Design review of a nanobody against a Methanobrevibacter DUF4325 protein

The starting design is a 124-residue nanobody that meets its target, a DUF4325 domain-containing protein from Methanobrevibacter, through CDR1 and CDR3. All structures and outcomes here are computed, with binding judged from modelled interfaces and never measured.

Target sequence: MKVKEIKIEKEIYKKLGMRESAESFFKNLDNDVPTIIIDFDNVEFMSRSFAQEYIYQKTQRKNKIEETNMSKFVKSMYDVVCNDYKKHLTNL

Starting design: QVQLVESGGGSVQAGGSLRLSCAASGSIRRFNVMAWFRQAPGKGREGVAVIGDSTKYADAVKGRFTISQDNAKNTLYLQMNSLKPEDTAMYYCAATAPNLPVPVTFNPGDYAYWGQGTQVTVSS

Predicted structure:
């Protein structure tokens, strides 16, 4: 089974600012491979709203999604939003 | 959409063994953390074994129970050896939200999906 790698900067832009861009990115993402690696190389920025939609979309996937090459600043936003998402789930 | 279905429960004499299975819909690899919980009559759910970036066991089951996954079959297992009457409970399979990077945890509130449970009864 094939692992698919996708450079998100090439699919969207080096600055990930819009919720709708995250939604569109996942809409076009392959469902037929067991693992997709999303490569954040050359991504300079990720807004809170993009990160919120990105993480929401990940939790709806039937396949494994892995990230690589996040910069420190992008990872910081990602982690904040992951933690916020986790808190909302645990307050069922 | 996530569905978890447990099987393999039953009645066994003390000292015996059982293997529980939890069949997952879709790829089991998408779950960063999965777990077995149990609930005895009149008690709350308690964590038994957790698998993720590491593996953790409740003290009461260490050395007797083993959690494992088979990614090809999309199945989580709990091998239960040297069973004791106090292991009698309904056993539940649980998973965190797909692709959410969380640490292993015994907090049931951290799990988004649960199976219906399989009964394990251990007679003295």
């Amino acid at each position: 089974m094939k692992v698919k790698e996708i450079k998100i900067e090439k699919e969207i832009y080096k600055k990930l600012g819009m919720r709708e861009s995250a939604e569109s990115f996942f809409k076009n993402l392959d469902n037929d491979v067991p693992t997709i690696i999303i490569d954040f190389d050359n991504v300079e920025f990720m807004s809170r709203s993009f990160a919120q939609e990105y993480i929401y979309q990940k939790t709806q996937r039937k396949n494994k999604i892995e990230e690589t090459n996040m910069s420190k600043f992008v990872k910081s936003m990602y982690d904040v939003v992951c933690n916020d998402y986790k808190k909302h789930l645990t307050n069922l | 959409q996530v569905q978890l279905v447990e099987s393999g429960g039953g009645s066994v004499q003390a000292g015996g063994s059982l293997r529980l299975s939890c069949a997952a819909s879709g790829s089991i690899r998408r779950f960063n953390v999965m777990a077995w919980f149990r609930q005895a009559p009149g008690k709350g759910r308690e964590g038994v074994a957790v698998i993720g970036d590491s593996t953790k066991y409740a003290d009461a089951v260490k050395g007797r129970f083993t959690i494992s996954q088979d990614n090809a079959k999309n199945t989580l297992y709990l091998q239960m050896n040297s069973l004791k009457p106090e292991d009698t409970a309904m056993y539940y399979c649980a998973a965190t939200a797909p692709n959410l990077p969380v640490p292993v945890t015994f907090n049931p509130g951290d799990y988004a999906y649960w199976g219906q449970g399989t009964q394990v009864t251990v007679s003295s």

Numbering runs sequentially along each chain and follows no antibody scheme. In CDR1, Arg30 hydrogen bonds to the backbone of target Arg61 and lies against Lys62, while the binder's Asn32 hydrogen bonds to target Lys64. In CDR3, Ala97 and Pro98 rest on target Thr59, and Asn99 bonds to the target backbone at Lys58, Asn63 and Ile65. Leu100, Pro101, Val102 and Asp110 lie along the target stretch from Tyr78 to Thr90. This design is the first working design, against which swaps are compared until one improves on it.

Trial 1. Swapping Asn99 to Asp and Pro101 to Leu, both in CDR3, is predicted to be strongly deleterious. The variant has no reliable placement on the target. Aspartate lacks the amide NH2 that lets Asn99 donate hydrogen bonds to backbone carbonyls, and leucine gives up the rigid ring that lay on target Tyr78 and Cys82. Either change could be responsible.

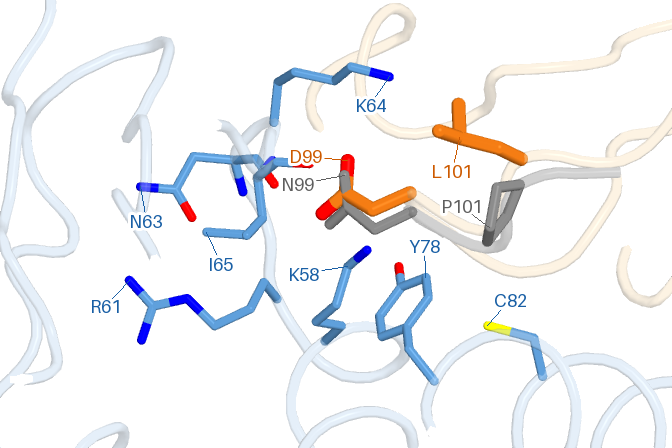
Asn99 to Asp and Pro101 to Leu, overlaid on the earlier pose near target Lys58, Asn63 and Cys82, with old side chains gray, new ones orange and target residues blue. Only one of the repeated predictions is pictured each time, with dashes for its possible hydrogen bonds; the discussion ignores those that don't recur across predictions.

Trial 2. With Leu100 to Gly in CDR3, predicted affinity falls sharply. Leucine packed against Tyr85 and Lys86 on a target helix, whereas the glycine variant finds no dependable pose. Removing the side chain probably both empties a hydrophobic contact and loosens the loop.

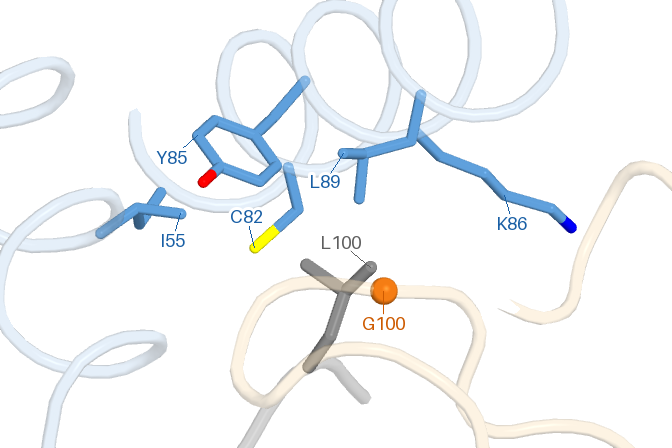
Leu100 to Gly, overlaid on the earlier pose near target Tyr85 and Lys86.

Trial 3. Ser27 to Tyr in CDR1, with Val102 to Ser in CDR3, gives a better predicted binder. Serine only grazed target Lys62, but tyrosine packs on Met1, Pro34 and Lys64 and forms a main-chain hydrogen bond with Lys62. Nearby, the binder's Arg29 gains a backbone hydrogen bond to target Lys64, and Arg30 adds packing on Asn63 and Lys64. Ser102 gives up valine's contact with target Lys86. The broader CDR1 contact is the likely source of the gain, though neither swap is tested alone. Both enter the working design.

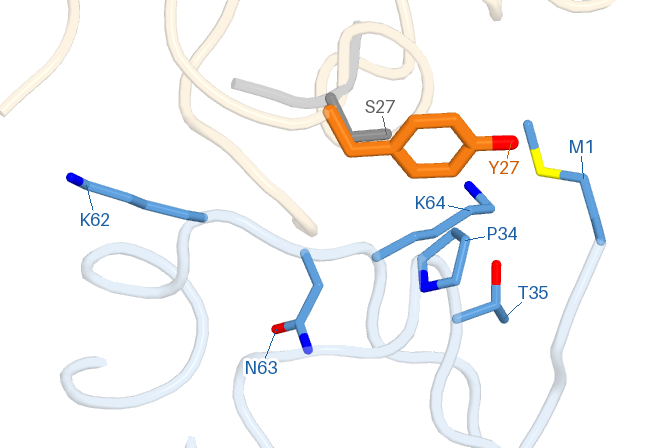
Ser27 to Tyr beside target Met1, Pro34, Lys62 and Lys64.

Trial 4. Changing Pro101 to Ala in CDR3 makes predicted binding much weaker. In the working design, this proline sits on target Cys82 and its backbone hydrogen bonds to Lys86; with alanine, the complex is no longer modelled with confidence. Alanine has the same carbonyl, so the missing ingredient is probably the ring's packing or its restraint on the loop.

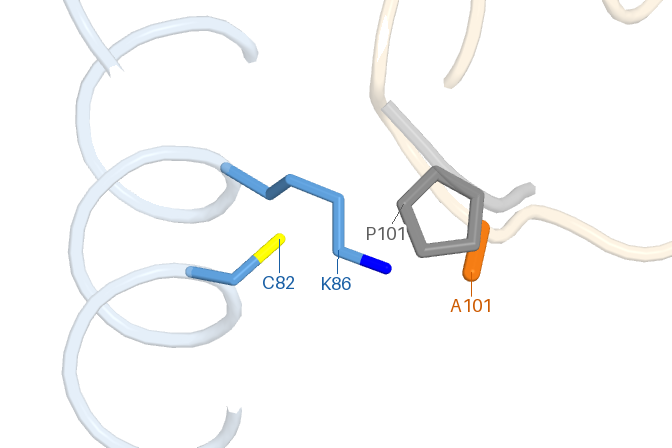
Pro101 to Ala, overlaid on the earlier pose near target Cys82 and Lys86.

Trial 5. The combination of Arg30 to Gln, Pro98 to Gln, Asn99 to Phe and Leu100 to Ser underperforms badly in silico. No convincing pose remains. The swaps disturb the CDR1 bond to target Arg61, the proline on Thr59, the asparagine's backbone bonds and the leucine's packing on Thr59, Cys82, Tyr85 and Lys86. Their individual costs cannot be separated.

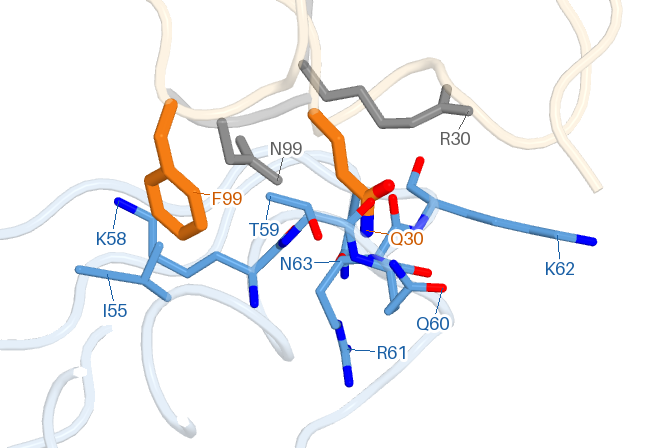
Asn99 to Phe and Arg30 to Gln, overlaid on the earlier pose near target Lys58, Arg61 and Asn63.

Trial 6. Pro101 to Glu yields a far poorer predicted binder. Glutamate might in principle pair with target Lys86, yet the variant has no settled position. As with alanine, losing the ring that lay on target Cys82 is a plausible cause, and a complementary charge does not make up for it.

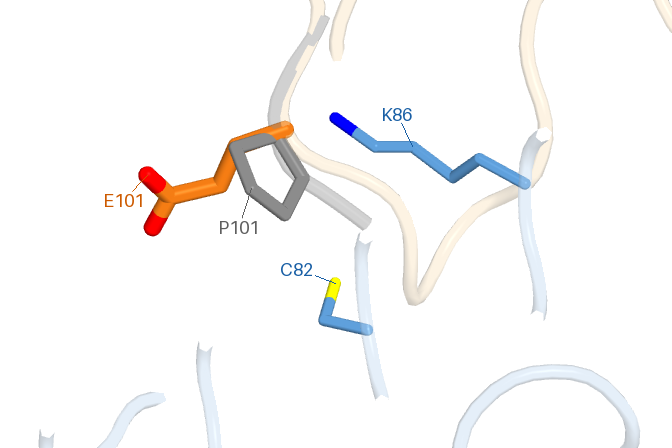
Pro101 to Glu, overlaid on the earlier pose near target Cys82 and Lys86.

Trial 7. When Asn99 goes to Ile, predicted affinity falls steeply, and the binder's placement becomes uncertain. Isoleucine is of similar size, but its side chain cannot hydrogen bond to the backbone of target Lys58, Asn63 or Ile65. This single swap suggests that the site needs polar groups as well as bulk.

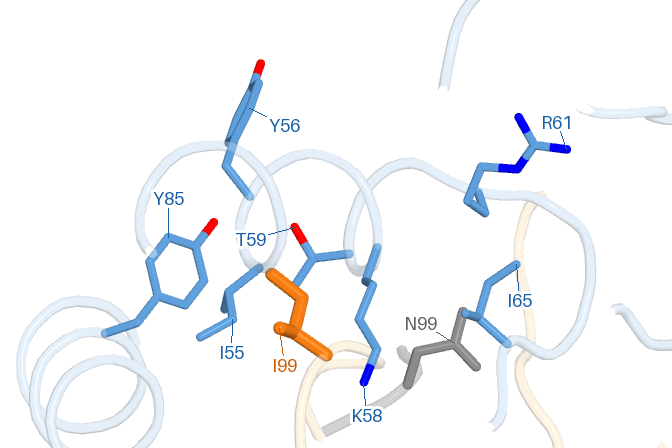
Asn99 to Ile, overlaid on the earlier pose near target Lys58, Thr59 and Ile65.

Trial 8. Arg29 to Gln in CDR1 is predicted to be beneficial. Position 29 trades a backbone hydrogen bond to target Lys64 for packing on the same residue. The binder's Tyr27 leaves Lys64, packs on target Asp32 and Val33, and hydrogen bonds to the Asp32 backbone. Removing a positive charge beside a lysine may help, as may the tyrosine's new seat. Gln29 is carried forward.

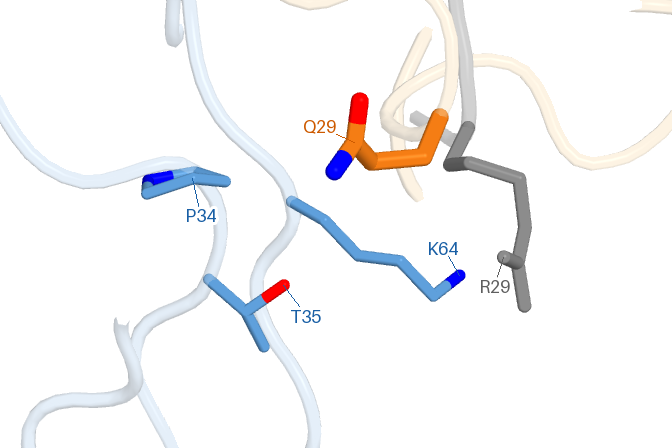
Arg29 to Gln beside target Pro34, Thr35 and Lys64.

Trial 9. Pro108 to Leu in CDR3 is predicted to be neutral. Neither side chain makes lasting contact with the target, which probably explains why this proline can be replaced while Pro101 is so sensitive. The working design keeps Pro108.

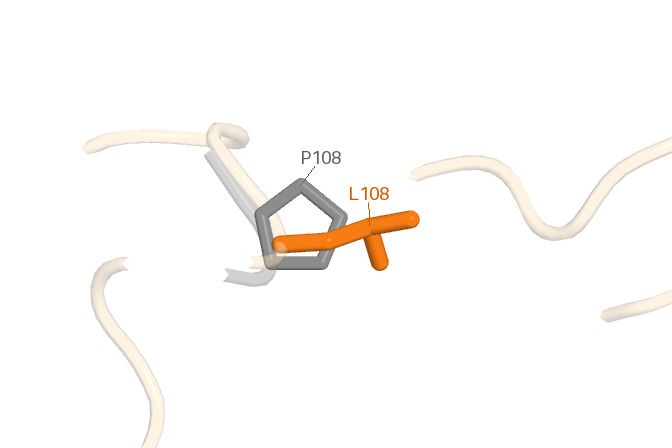
Pro108 to Leu, with no target residue near enough to be drawn.

Trial 10. With Ala97 to Val, Val104 to Pro, Gly109 to Ser and Asp110 to Glu, all in CDR3, predicted affinity rises. Alanine only brushed target Leu89, whereas the larger valine packs on both Thr59 and Leu89. Position 104 stays clear of the target, Ser109 loses glycine's faint touch on target Thr90, and Glu110 skims Thr90 as aspartate did. Valine's added hydrophobic contact is the most visible explanation, but the others could help by shaping the loop. All four join the working design.

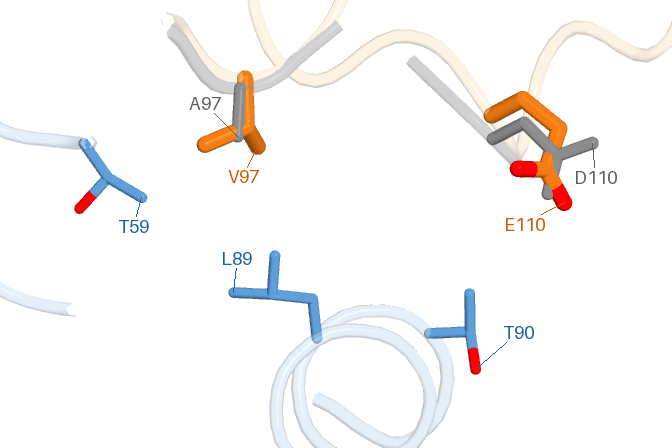
Ala97 to Val and Asp110 to Glu beside target Thr59, Leu89 and Thr90.

Trial 11. Swapping Gln29 to Tyr in CDR1 leaves predicted binding far weaker. Glutamine by now only skims target Pro34, Thr35 and Lys64, while tyrosine packs on Met1, Pro34 and Lys64. The binder's Tyr27 meanwhile loses its packing on target Asp32. The two rings may compete for space around Pro34, though the contacts do not account for so large a drop.

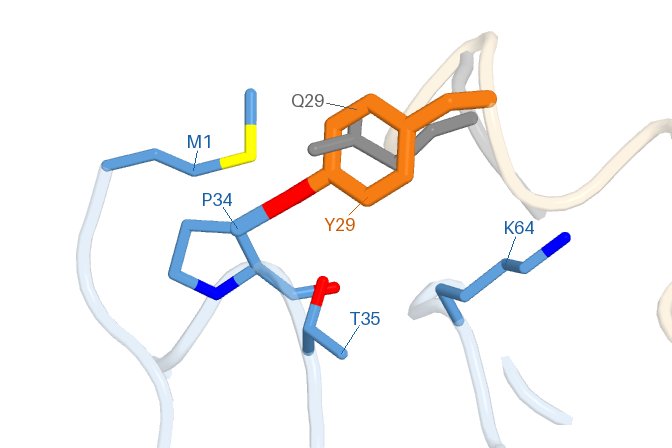
Gln29 to Tyr beside target Met1, Pro34, Thr35 and Lys64.

Trial 12. Arg30 to Glu in CDR1 is predicted to be highly deleterious. Arginine bonded to the backbone of target Arg61 and lay along Lys62 and Asn63; the glutamate variant cannot be placed with confidence. An acid might seem suited to this basic loop, but it cannot donate to a backbone carbonyl. Reach and hydrogen-bond donation appear to matter more here than opposite charge.

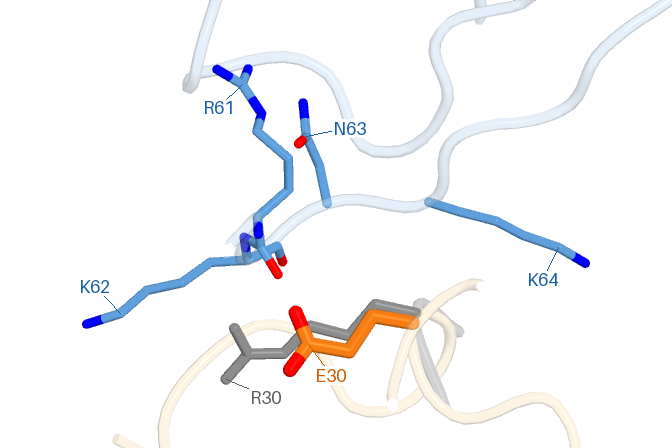
Arg30 to Glu beside target Arg61, Lys62, Asn63 and Lys64.

Trial 13. Together, Tyr27 to Ile, Arg30 to Gln, Pro98 to Glu and Asn99 to Asp make a much poorer predicted binder. The model offers no trustworthy pose. Both loops are affected, losing the ring and hydroxyl at target Asp32, the arginine at Arg61, the proline on Thr59 and the amide near Lys58. No one swap can be blamed.

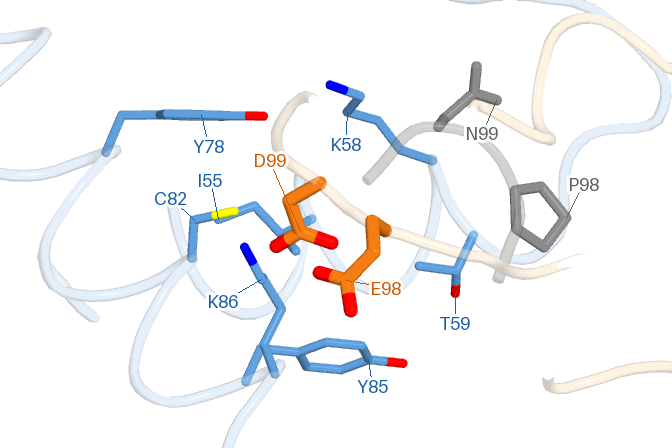
Asn99 to Asp and Pro98 to Glu, overlaid on the earlier pose near target Lys58 and Thr59.

Trial 14. Arg30 to Asn with Leu100 to Ile underperforms by a wide margin in silico. Asn30 bonds to the backbone of target Arg61 and Lys62 but lacks arginine's packing. Ile100 keeps target Thr59 and exchanges Tyr85 for Cys82 and Lys86, while Val97 picks up Tyr85. Tyr27 gains packing on target Lys62 but loses Val33 and its hold on Asp32. The shorter side chain at 30 may pull CDR1 out of position, although isoleucine's different branching could also contribute.

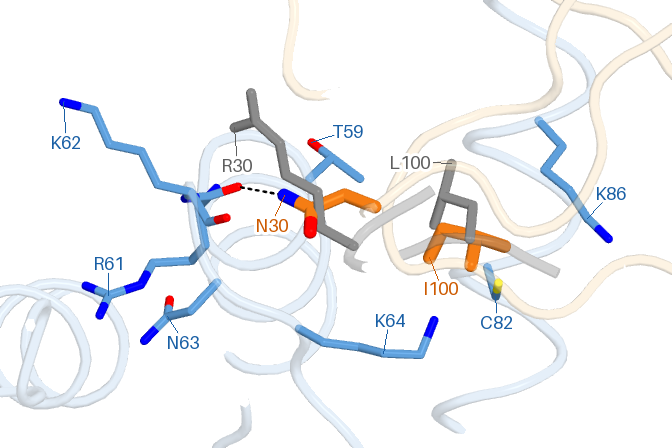
Leu100 to Ile and Arg30 to Asn beside target Thr59, Arg61, Lys62 and Cys82.

Trial 15. For Asn99 to Tyr, predicted affinity falls a long way, and no reliable pose emerges. Tyrosine can hydrogen bond, but its hydroxyl sits at the far end of a bulky ring. It probably cannot reproduce the compact amide's fit against the backbone of target Lys58, Asn63 and Ile65.

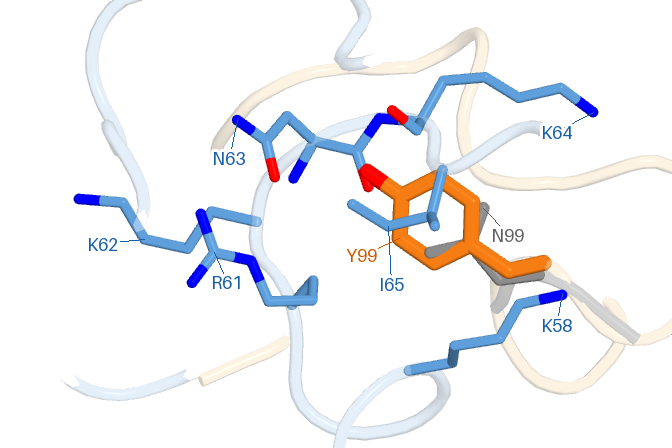
Asn99 to Tyr, overlaid on the earlier pose near target Lys58, Asn63 and Ile65.

Trial 16. Gln29 to Leu, Pro98 to Asn, Leu100 to Tyr and Glu110 to Phe are jointly predicted to be very deleterious. The binding position becomes doubtful. Gln29 and Glu110 had only light contacts, so suspicion falls more on replacing the proline and leucine that packed on target Thr59, with the leucine also on Tyr85. The trial does not isolate either.

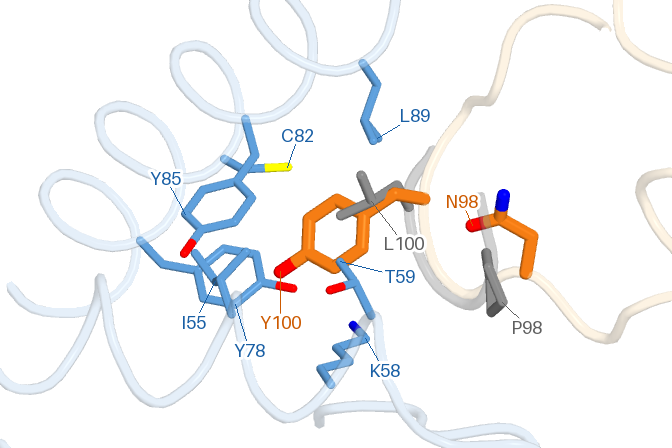
Leu100 to Tyr and Pro98 to Asn near target Thr59, Cys82 and Tyr85.

Trial 17. With Tyr27 to Arg, Asn32 to Lys, Asn99 to Thr and Glu110 to Thr, predicted binding is much weaker and the pose is unresolved. CDR1 takes on two positive charges near a basic target loop, one replacing the asparagine that bonded to target Lys64. Threonine at 99 may also be too short to span the backbone groups there. Any of these could contribute.

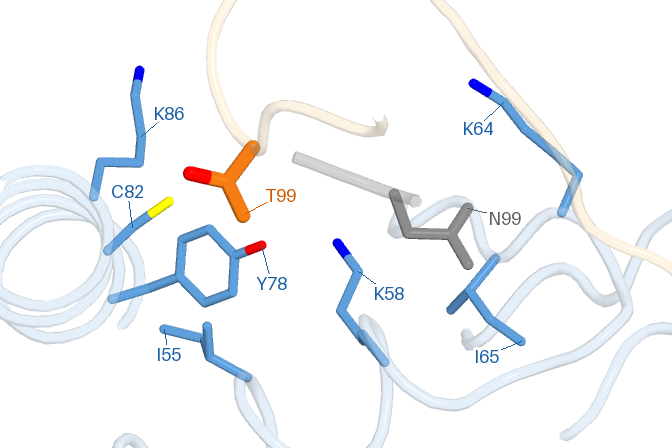
Asn99 to Thr, overlaid on the earlier pose near target Lys58, Lys64 and Ile65.

Trial 18. Asn32 to Arg in CDR1 and Asn99 to Leu in CDR3 produce a far poorer predicted binder. Arginine puts a like charge where the binder bonded to target Lys64, and leucine mimics asparagine's shape without its polar groups. No credible pose is found. Given the other results at 99, leucine alone might suffice, so the effect of Arg32 stays open.

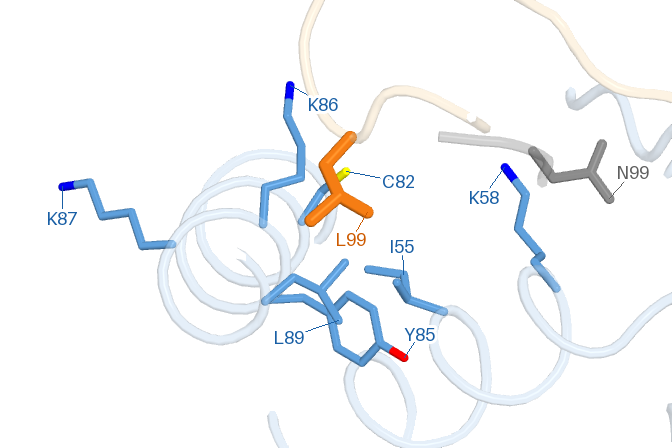
Asn99 to Leu, overlaid on the earlier pose near target Ile55, Lys58 and Tyr85.

Trial 19. Gly26 to Trp with Tyr27 to Phe, both in CDR1, underperforms heavily in silico. The binder shifts. Where glycine only grazed target Lys62, tryptophan packs on Gln60, Arg61 and Lys62. Phe27 touches only Lys62, giving up tyrosine's hydrogen bonds and its seat on target Asp32 to Pro34. Arg30 loses its bond to target Arg61, and Asn99 its packing on Lys64 and Ile65. New contacts from Arg30, Val97 and Leu100 do not compensate. The added bulk, the missing hydroxyl or both may be responsible.

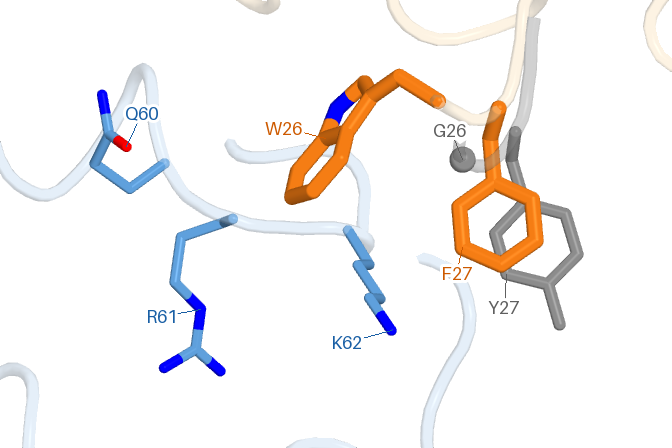
Tyr27 to Phe and Gly26 to Trp beside target Gln60, Arg61 and Lys62, with the earlier binder overlaid on the new pose.

The best design overall is the working design from trial 10, a far better predicted binder than the start, with a confidently modelled interface. It carries Tyr27, Gln29, Val97, Ser102, Pro104, Ser109 and Glu110.

Final design: QVQLVESGGGSVQAGGSLRLSCAASGYIQRFNVMAWFRQAPGKGREGVAVIGDSTKYADAVKGRFTISQDNAKNTLYLQMNSLKPEDTAMYYCAATVPNLPSPPTFNPSEYAYWGQGTQVTVSS

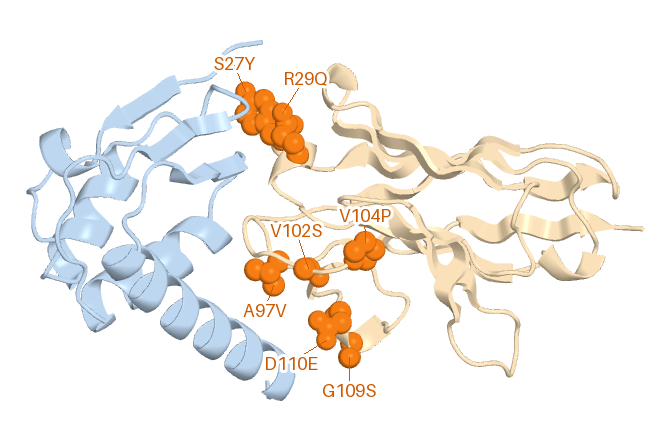
The whole final complex, with the target pale blue, the binder pale orange and side chains that differ from the start as orange spheres.

The predictions favor a binder that hydrogen bonds to the target's exposed backbone and packs compactly on the neighbouring helices. In CDR3, that means the small amide of Asn99 against target Lys58, Asn63 and Ile65, aliphatic Leu100 on Thr59 and Tyr85, and the ring of Pro101 on Cys82. Val97 and Pro98 add nonpolar cover on target Thr59, with valine reaching Leu89, though neither is tested alone.

In CDR1, the predictions favor the long donor side chain of Arg30 at the backbone of target Arg61, and a modest, neutral Gln29. Tyr27 across target Asp32 to Pro34 and the binder's Asn32 at Lys64 look worth keeping, on evidence from combined swaps. The models argue against replacing Asn99 or Pro101, stripping the side chain from 100, placing tyrosine at 29, or putting an acid at 30 or 101 simply because lysines are near. Positions away from the target, such as 108, appear to leave more freedom.